Q: Which surface of the target, a bacterial DUF2384 domain-containing protein, does this nanobody cover?

Target: MAMRVQTKPQPRPAAVLGKALIRAAGSLGLTQAEVAAVVGSSAASVSRTFAGGRGVDPDSAEGRLALLFVRVFRSLDALVGGDGAKARLWLDADNRHLGGNPRRLLGTAQGLVHVAEYLDAMRGTL

Starting nanobody: QVQLQESGGGLVQAGGSLRLSCAASGNIELLIIMGWYRQAPGKEREFVAAIKGERITKYADSVKGRFTISRDNAKNTVYLQMNSLKPEDTAVYYCASTLSGYWGQGTQVTVSS

The two are predicted to dock like this:
Amino acid sequence: MAMRVQTKPQPRPAAVLGKALIRAAGSLGLTQAEVAAVVGSSAASVSRTFAGGRGVDPDSAEGRLALLFVRVFRSLDALVGGDGAKARLWLDADNRHLGGNPRRLLGTAQGLVHVAEYLDAMRGTL
Amino acid sequence: QVQLQESGGGLVQAGGSLRLSCAASGNIELLIIMGWYRQAPGKEREFVAAIKGERITKYADSVKGRFTISRDNAKNTVYLQMNSLKPEDTAVYYCASTLSGYWGQGTQVTVSS
């Protein structure tokens, strides 16, 4: 058992982000291949993160994209009132404002930013 | 994927009332947040009201207390009840699926003095 501070351990930032990425991807129904495209990592690296063998460093390029993807999930989840099925339907449907399928847009850095900004704007309206 | 059709527009005297309807068809599961927007001649399209689910609503300040958005999910229809109408409410009114960017073709509302 690892030696602990008297109250409770502080989670490592990379482990926290790795867990957030897994949760967001699972909630939105992304495959590991799709996650790899979103965060700009290899399929092998993503597989290790999902298996619990690797965190995601928030200060890395991968980590910055992962943080943005987690923000997409949080914004969409808030807009749909926690209804994961509705979130997945939105992600898979043609979106005439975004000019395409949001799930496909997540796979490029430009598309990911566009989706995140769009959802943040929509949260502000409601 | 989603088709939206507005109805219920027309000519009404100031102080009068009108009820707009927006019938939805297609992939109606995408209709998470529905809204009404309007565009007067020479102006940009502006937000009027939105509804999430059947009860969570938001209104533009210019219509609060006069307009009511409601939704009948069994009929896949969204309504805008417009009371105490003013000439400045004159516009084409559009129904929209706010998150997905689907729009109806619009219905004209004209409020005469």

A: A largely hydrophobic patch, including the target's helical residues Val80, Leu89, Trp90, Tyr118 and Met122, the loop around Asn95, and the tail ending in Thr125 and Leu126. The binder meets it with all three CDRs and some framework, numbered here sequentially along the chain. Every structure and effect on binding is a computed estimate, and none is measured.

Q: What happens when the binder's Gly101, in CDR3, is swapped to Trp?

A: The variant comes out behind the start in the prediction. Gly101 only grazes the target's Asn95, Arg96, His97 and Tyr118. With Trp the binder has no reliable placement, so its new contacts are unknown, but a bulky ring may not fit there.

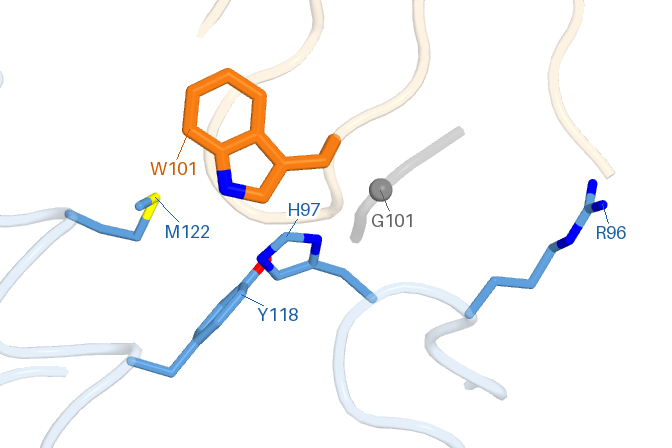
Gly101 to Trp beside the target's Arg96, His97, Tyr118 and Met122, with the old side chain gray, the new one orange and target residues blue. Throughout, dashed lines are the polar contacts of just the one model drawn; only those that persist from model to model count as bonds in the text.

Q: And Ile32 to Val, Lys52 to Glu and Leu99 to Gly together?

A: That set is expected to hurt. Ile32 in CDR1 rests on the target's Val80 and Lys86, Lys52 in CDR2 hydrogen-bonds to the Ala78 backbone, and Leu99 in CDR3 lies against Trp90 and Met122. The swaps remove hydrophobic surface and reverse a charge, but the resulting complex is too uncertain to blame any one.

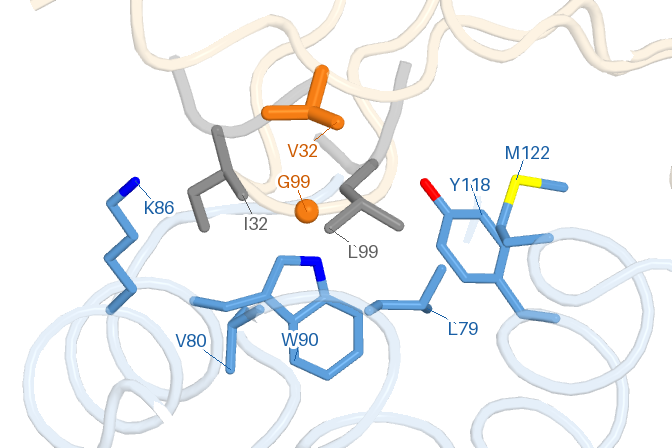
Leu99 to Gly and Ile32 to Val, with the target's Leu79, Val80, Lys86, Trp90, Tyr118 and Met122.

Q: How does Ser100 to Phe, in CDR3, fare?

A: It is about level with the start. Phe keeps the serine's backbone hydrogen bond to the target's Arg96 and adds contact with Trp90 and Ala93. The binder's Glu29 loses touch with the target's Leu89, which may offset the gain.

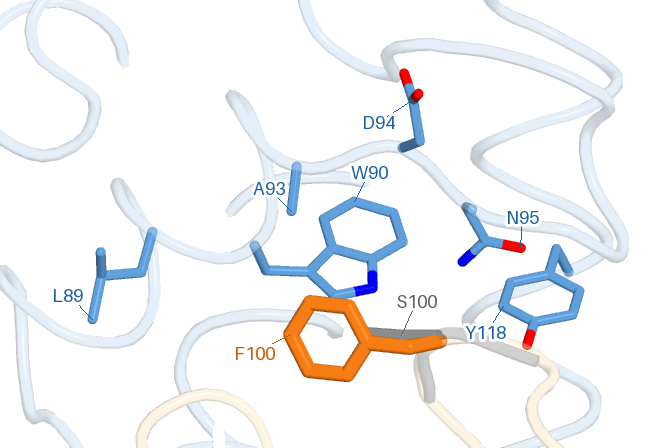
Ser100 to Phe among the target's Leu89, Trp90, Ala93, Asn95 and Tyr118.

Q: What about Leu99 to Ile?

A: Weaker binding is predicted, with no dependable pose. Besides its side-chain contacts, Leu99 hydrogen-bonds through its backbone to the target's Trp90, Asn95 and Tyr118. Ile is equally large but branches nearer the backbone, which could disturb that arrangement.

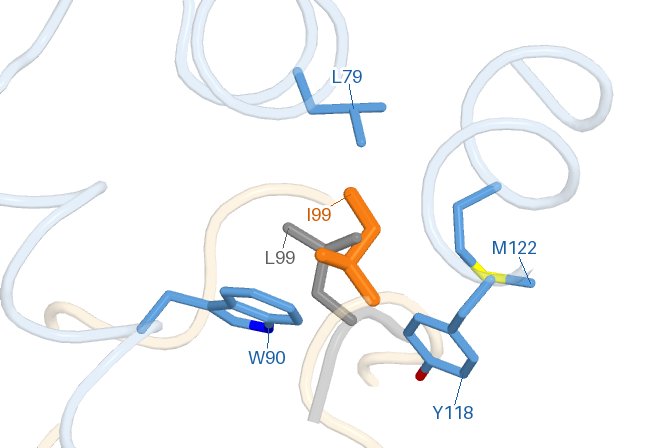
Leu99 to Ile near the target's Leu79, Trp90, Tyr118 and Met122.

Q: And Gly101 to Glu?

A: By the score it is inferior to the start. The glycine's faint contacts give way to an unresolved interface. Although the target's Arg96 is nearby, an acid brings no benefit; as with Trp, the side chain may be too large.

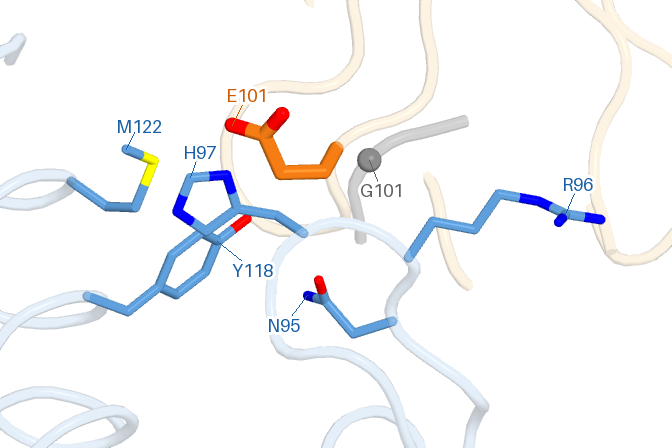
Gly101 to Glu with the target's Asn95, Arg96, His97, Tyr118 and Met122.

Q: What does Leu30 to Phe do in CDR1?

A: The prediction hardly moves. Phe covers the target's Leu89 and Ala93, just as Leu does. Elsewhere, the binder's Glu29 leaves Leu89, and its Lys58 loses a hydrogen bond to the Gly124 backbone and its packing against Thr125. The ring seems tolerated, but is not kept.

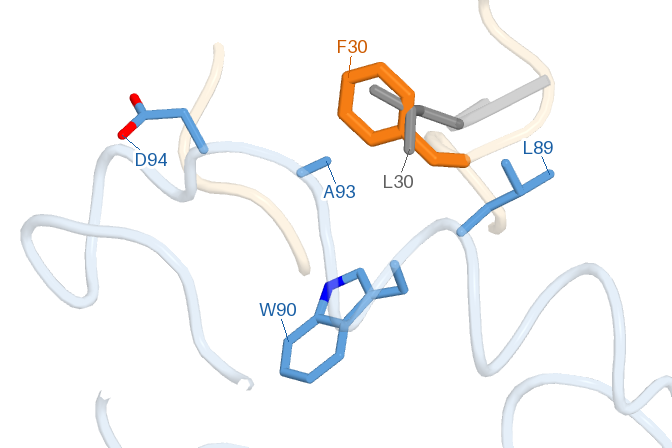
Leu30 to Phe beside the target's Leu89, Trp90, Ala93 and Asp94.

Q: And Leu30 to Ala?

A: This swap is predicted to destabilize the complex, and the binder's position becomes uncertain. A methyl group probably cannot cover the target's Leu89 and Ala93 as Leu or Phe can.

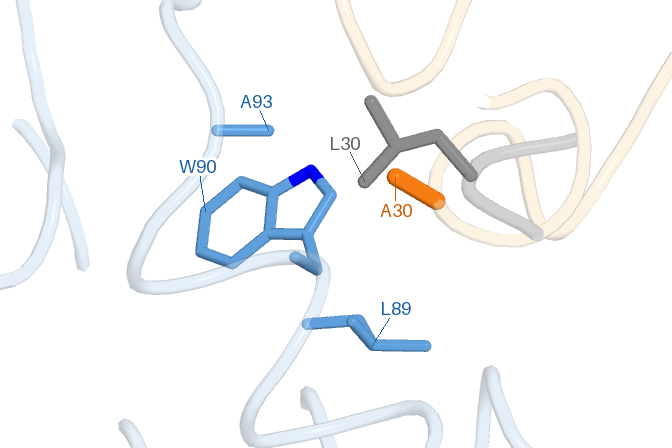
Leu30 to Ala with the target's Leu89, Trp90 and Ala93.

Q: How about Ile32 to Leu, Ser100 to Gly and Gly101 to Ala?

A: Together they fall behind the start in the prediction. They reshape the residue touching the target's Val80 and Lys86, add flexibility where the binder's backbone bonds to Arg96, and place a methyl near His97. No trustworthy pose emerges, and their effects cannot be separated.

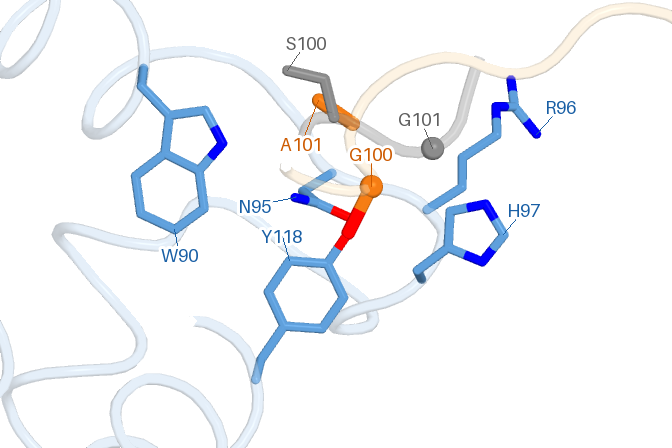
Ser100 to Gly and Gly101 to Ala near the target's Trp90, Asn95, Arg96, His97 and Tyr118.

Q: What comes of Lys52 to Arg?

A: It is predicted to bind more tightly and becomes the running best. Arg preserves the hydrogen bond to the target's Ala78 backbone and also lies against Val80 and Gly81. Its broad, flat guanidinium group plausibly covers more of this surface than lysine's tip, outweighing a lost hydrogen bond between the binder's Lys58 and the target's Thr125 backbone.

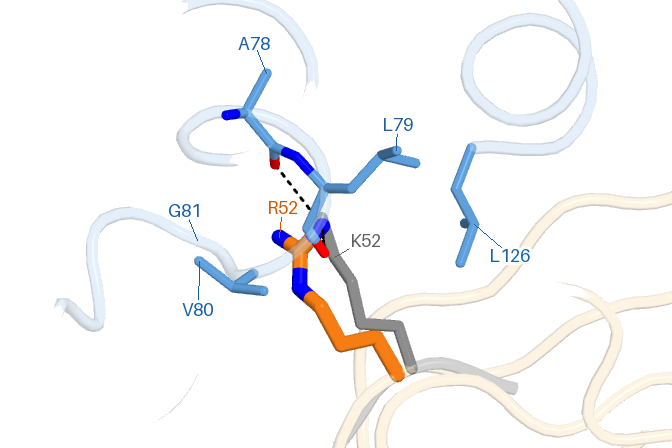
Lys52 to Arg with the target's Ala78, Leu79, Val80, Gly81 and Leu126.

Q: With Arg52 carried forward, what does Gly101 to Ser do?

A: It roughly ties the running best, so Gly stays. Ser brushes the target's Asn95, His97 and Tyr118, much as lightly as Gly touches this area. Meanwhile the binder's Ala50 leaves the target's Leu126, Leu99 leaves Met122, and Ser100 loses its backbone bond to Arg96, all with little net effect.

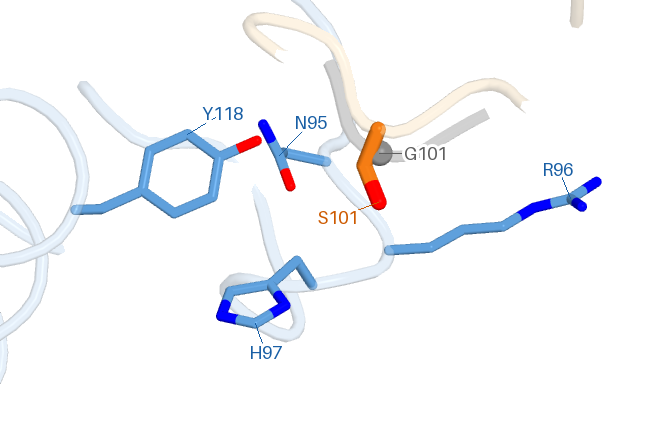
Gly101 to Ser beside the target's Asn95, Arg96, His97 and Tyr118.

Q: And Arg52 to Val, Leu99 to Trp and Ser100 to Asn?

A: These are expected to hurt badly, and the binder finds no convincing placement. Val cannot make arginine's side-chain hydrogen bond to the target's Ala78, Trp may crowd the space by Trp90 and Met122, and Asn alters the residue bonded to Arg96. Any of them could contribute.

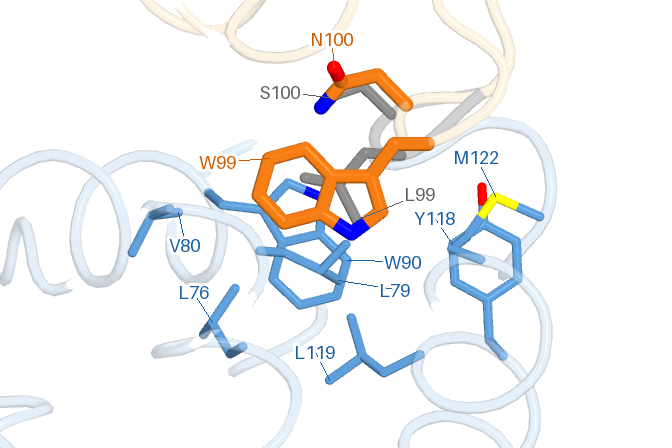
Leu99 to Trp and Ser100 to Asn, with the target's Leu79, Val80, Trp90, Tyr118, Leu119 and Met122.

Q: What about Thr98 to Lys, in CDR3?

A: No real change in binding is predicted, and Thr stays. Lys retains the backbone hydrogen bond to the target's Tyr118, stretches along Met122, and hydrogen-bonds to the Met122 backbone and to Thr125. The added contacts do not explain the flat outcome.

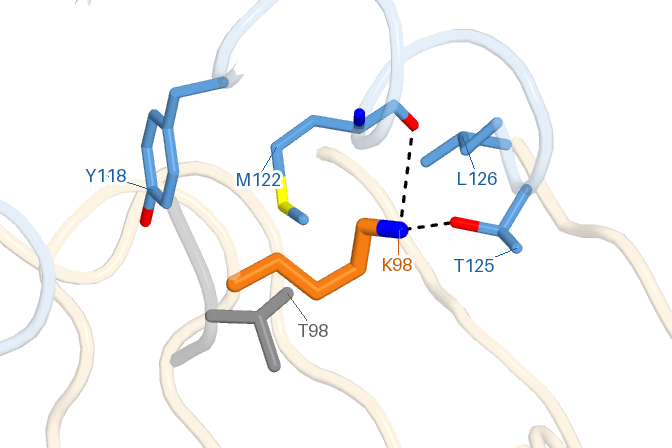
Thr98 to Lys near the target's Tyr118, Met122, Thr125 and Leu126.

Q: What if Leu30 to Phe, Thr98 to Lys and Ser100 to Phe are combined?

A: The combination comes out ahead in the prediction and is the new running best. Phe30 still covers the target's Leu89 and Ala93. Phe100 gives up the backbone bond to Arg96 but contacts Leu89, Trp90 and Ala93, so both rings share a hydrophobic patch. Lys98 trades the Tyr118 bond for packing along Met122 and hydrogen bonds to Thr125. Each swap was neutral alone, though the Phe swaps were tried before Arg52. They may reinforce one another, and the credit belongs to the set.

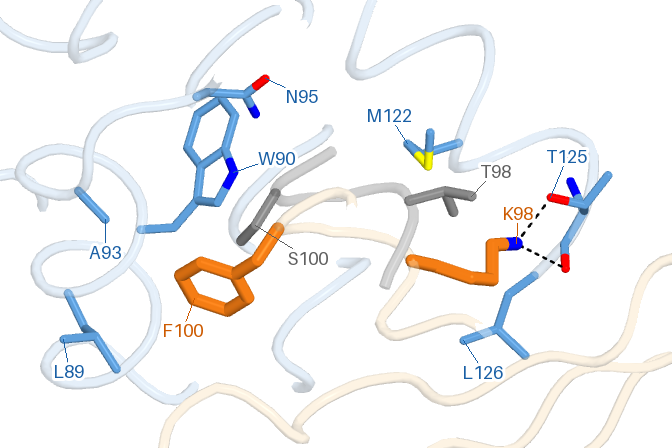
Ser100 to Phe and Thr98 to Lys, with the target's Leu89, Trp90, Ala93, Met122, Thr125 and Leu126.

Q: From there, how do Phe30 to Pro, Arg52 to Ser and Leu99 to Ser fare?

A: They are far inferior by the score, leaving no credible pose. Pro removes the ring over the target's Leu89 and Ala93. Ser52 is probably too short for arginine's bonds to the Ala78 and Leu79 backbones, and Ser99 replaces a hydrophobic side chain that now touches Leu79. Their separate costs are unknown.

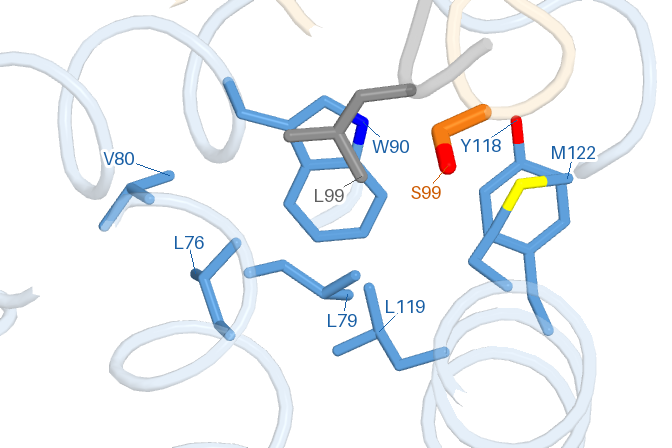
Leu99 to Ser, laid onto the earlier design's pose, with the target's Leu76, Leu79, Trp90, Tyr118 and Met122.

Q: And Phe100 to Met?

A: Much weaker binding is predicted, and the pose becomes unreliable. Flexible Met may not replace a flat ring against the target's Leu89, Trp90 and Ala93. Yet Ser serves here in earlier designs, so the need for a ring may depend on the surrounding swaps.

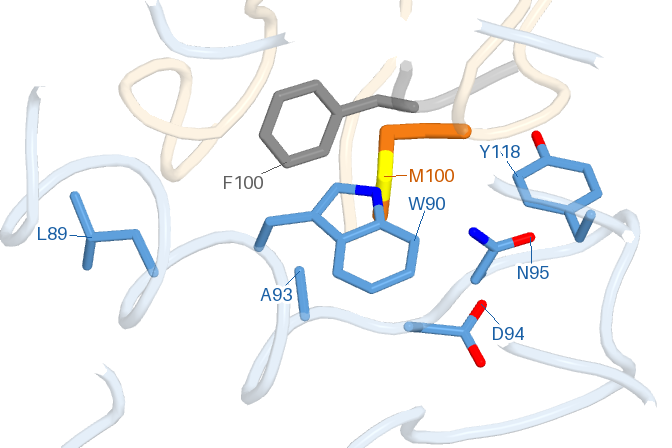
Phe100 to Met among the target's Leu89, Trp90, Ala93, Asn95 and Tyr118.

Q: What does Gly101 to Ser do on this running best?

A: Here it is predicted to stabilize the complex, and it is carried forward. Gly grazes the target's His97 and Tyr118; Ser adds only a light touch on Asn95, hardly enough to explain the gain. It may steady CDR3 beside the new Lys98 and Phe100, which would fit its being neutral earlier.

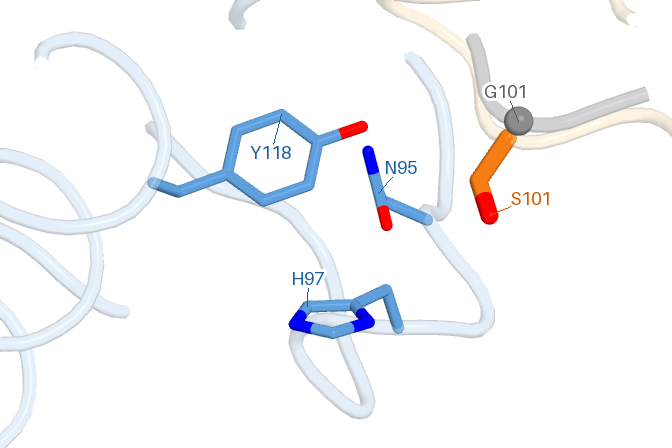
Gly101 to Ser with the target's Asn95, His97 and Tyr118.

Q: How about Leu99 to Tyr?

A: It falls far behind the running best in the prediction. Leu sits against the target's Trp90, with its backbone bonded to Trp90, Asn95 and Tyr118. Tyr yields no settled pose. Taken with the Ile result, this suggests a site that selects for leucine's particular shape.

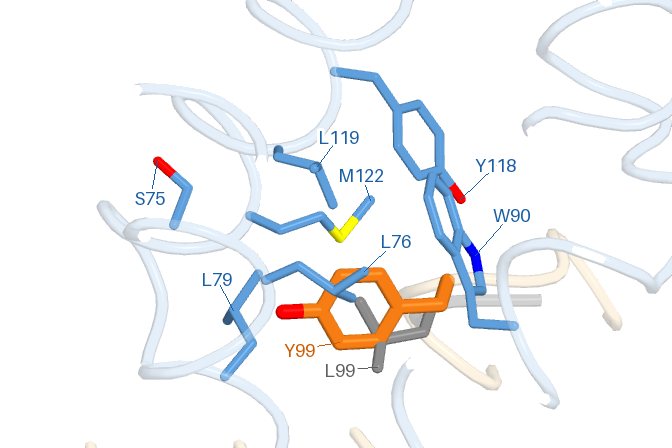
Leu99 to Tyr, laid onto the earlier design's pose, with the target's Ser75, Leu76, Leu79, Trp90, Tyr118 and Met122.

Q: And Ser101 to Ala?

A: Predicted binding is about the same, so Ser remains. Ala skims the same target residues, Asn95, His97 and Tyr118, suggesting that a small side chain suffices and the hydroxyl matters little.

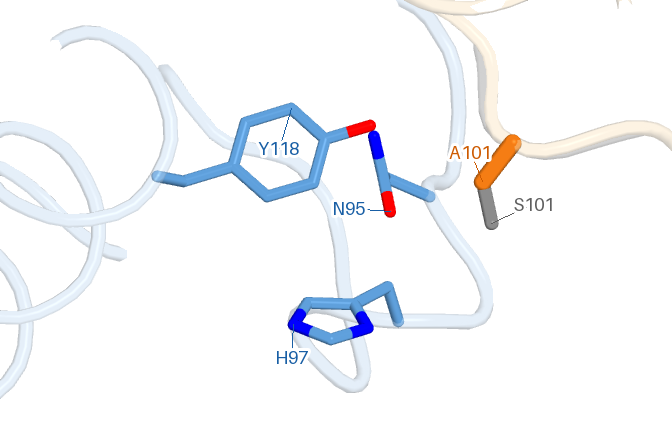
Ser101 to Ala beside the target's Asn95, His97 and Tyr118.

Q: Which design is best overall?

A: The one carrying Leu30 to Phe, Lys52 to Arg, Thr98 to Lys, Ser100 to Phe and Gly101 to Ser. It comes out far ahead of the start in the prediction, with a confidently modelled interface.

Final nanobody: QVQLQESGGGLVQAGGSLRLSCAASGNIEFLIIMGWYRQAPGKEREFVAAIRGERITKYADSVKGRFTISRDNAKNTVYLQMNSLKPEDTAVYYCASKLFSYWGQGTQVTVSS

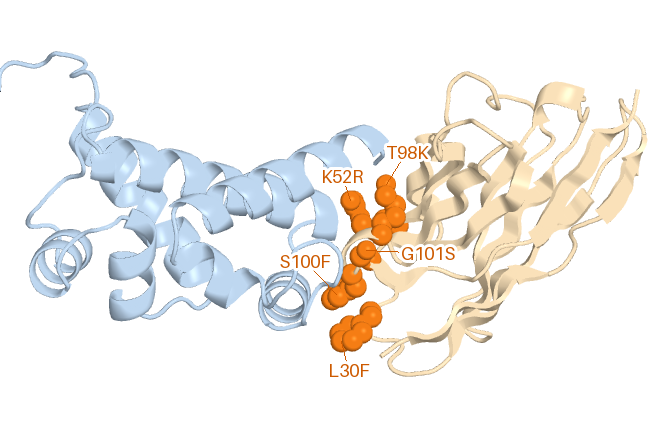
The whole final complex, with the target pale blue, the binder pale orange and side chains that differ from the start as orange spheres.

Q: What does this target want from a binder?

A: The predictions favor Leu at binder position 99, against the target's Trp90, with its backbone bonded to Trp90, Asn95 and Tyr118. They favor large hydrophobic side chains over the target's Leu89 and Ala93, supplied by Phe30 and Phe100, in combination with Lys98 reaching Met122 and Thr125. At binder position 52 they favor Arg, which bonds to the Ala78 and Leu79 backbones and covers Val80. Position 101 is best kept small, with Ser or Ala.

Around that core, the binder's Glu29 touches the target's Leu89, Ile32 meets Lys86, and Ile33, Phe47, Ala50 and Lys58 cradle the Thr125 and Leu126 tail, though none is tested alone. The predictions argue against Ile or Tyr at 99, Ala at 30, Trp or Glu at 101, and Met at 100 once the other swaps are in place.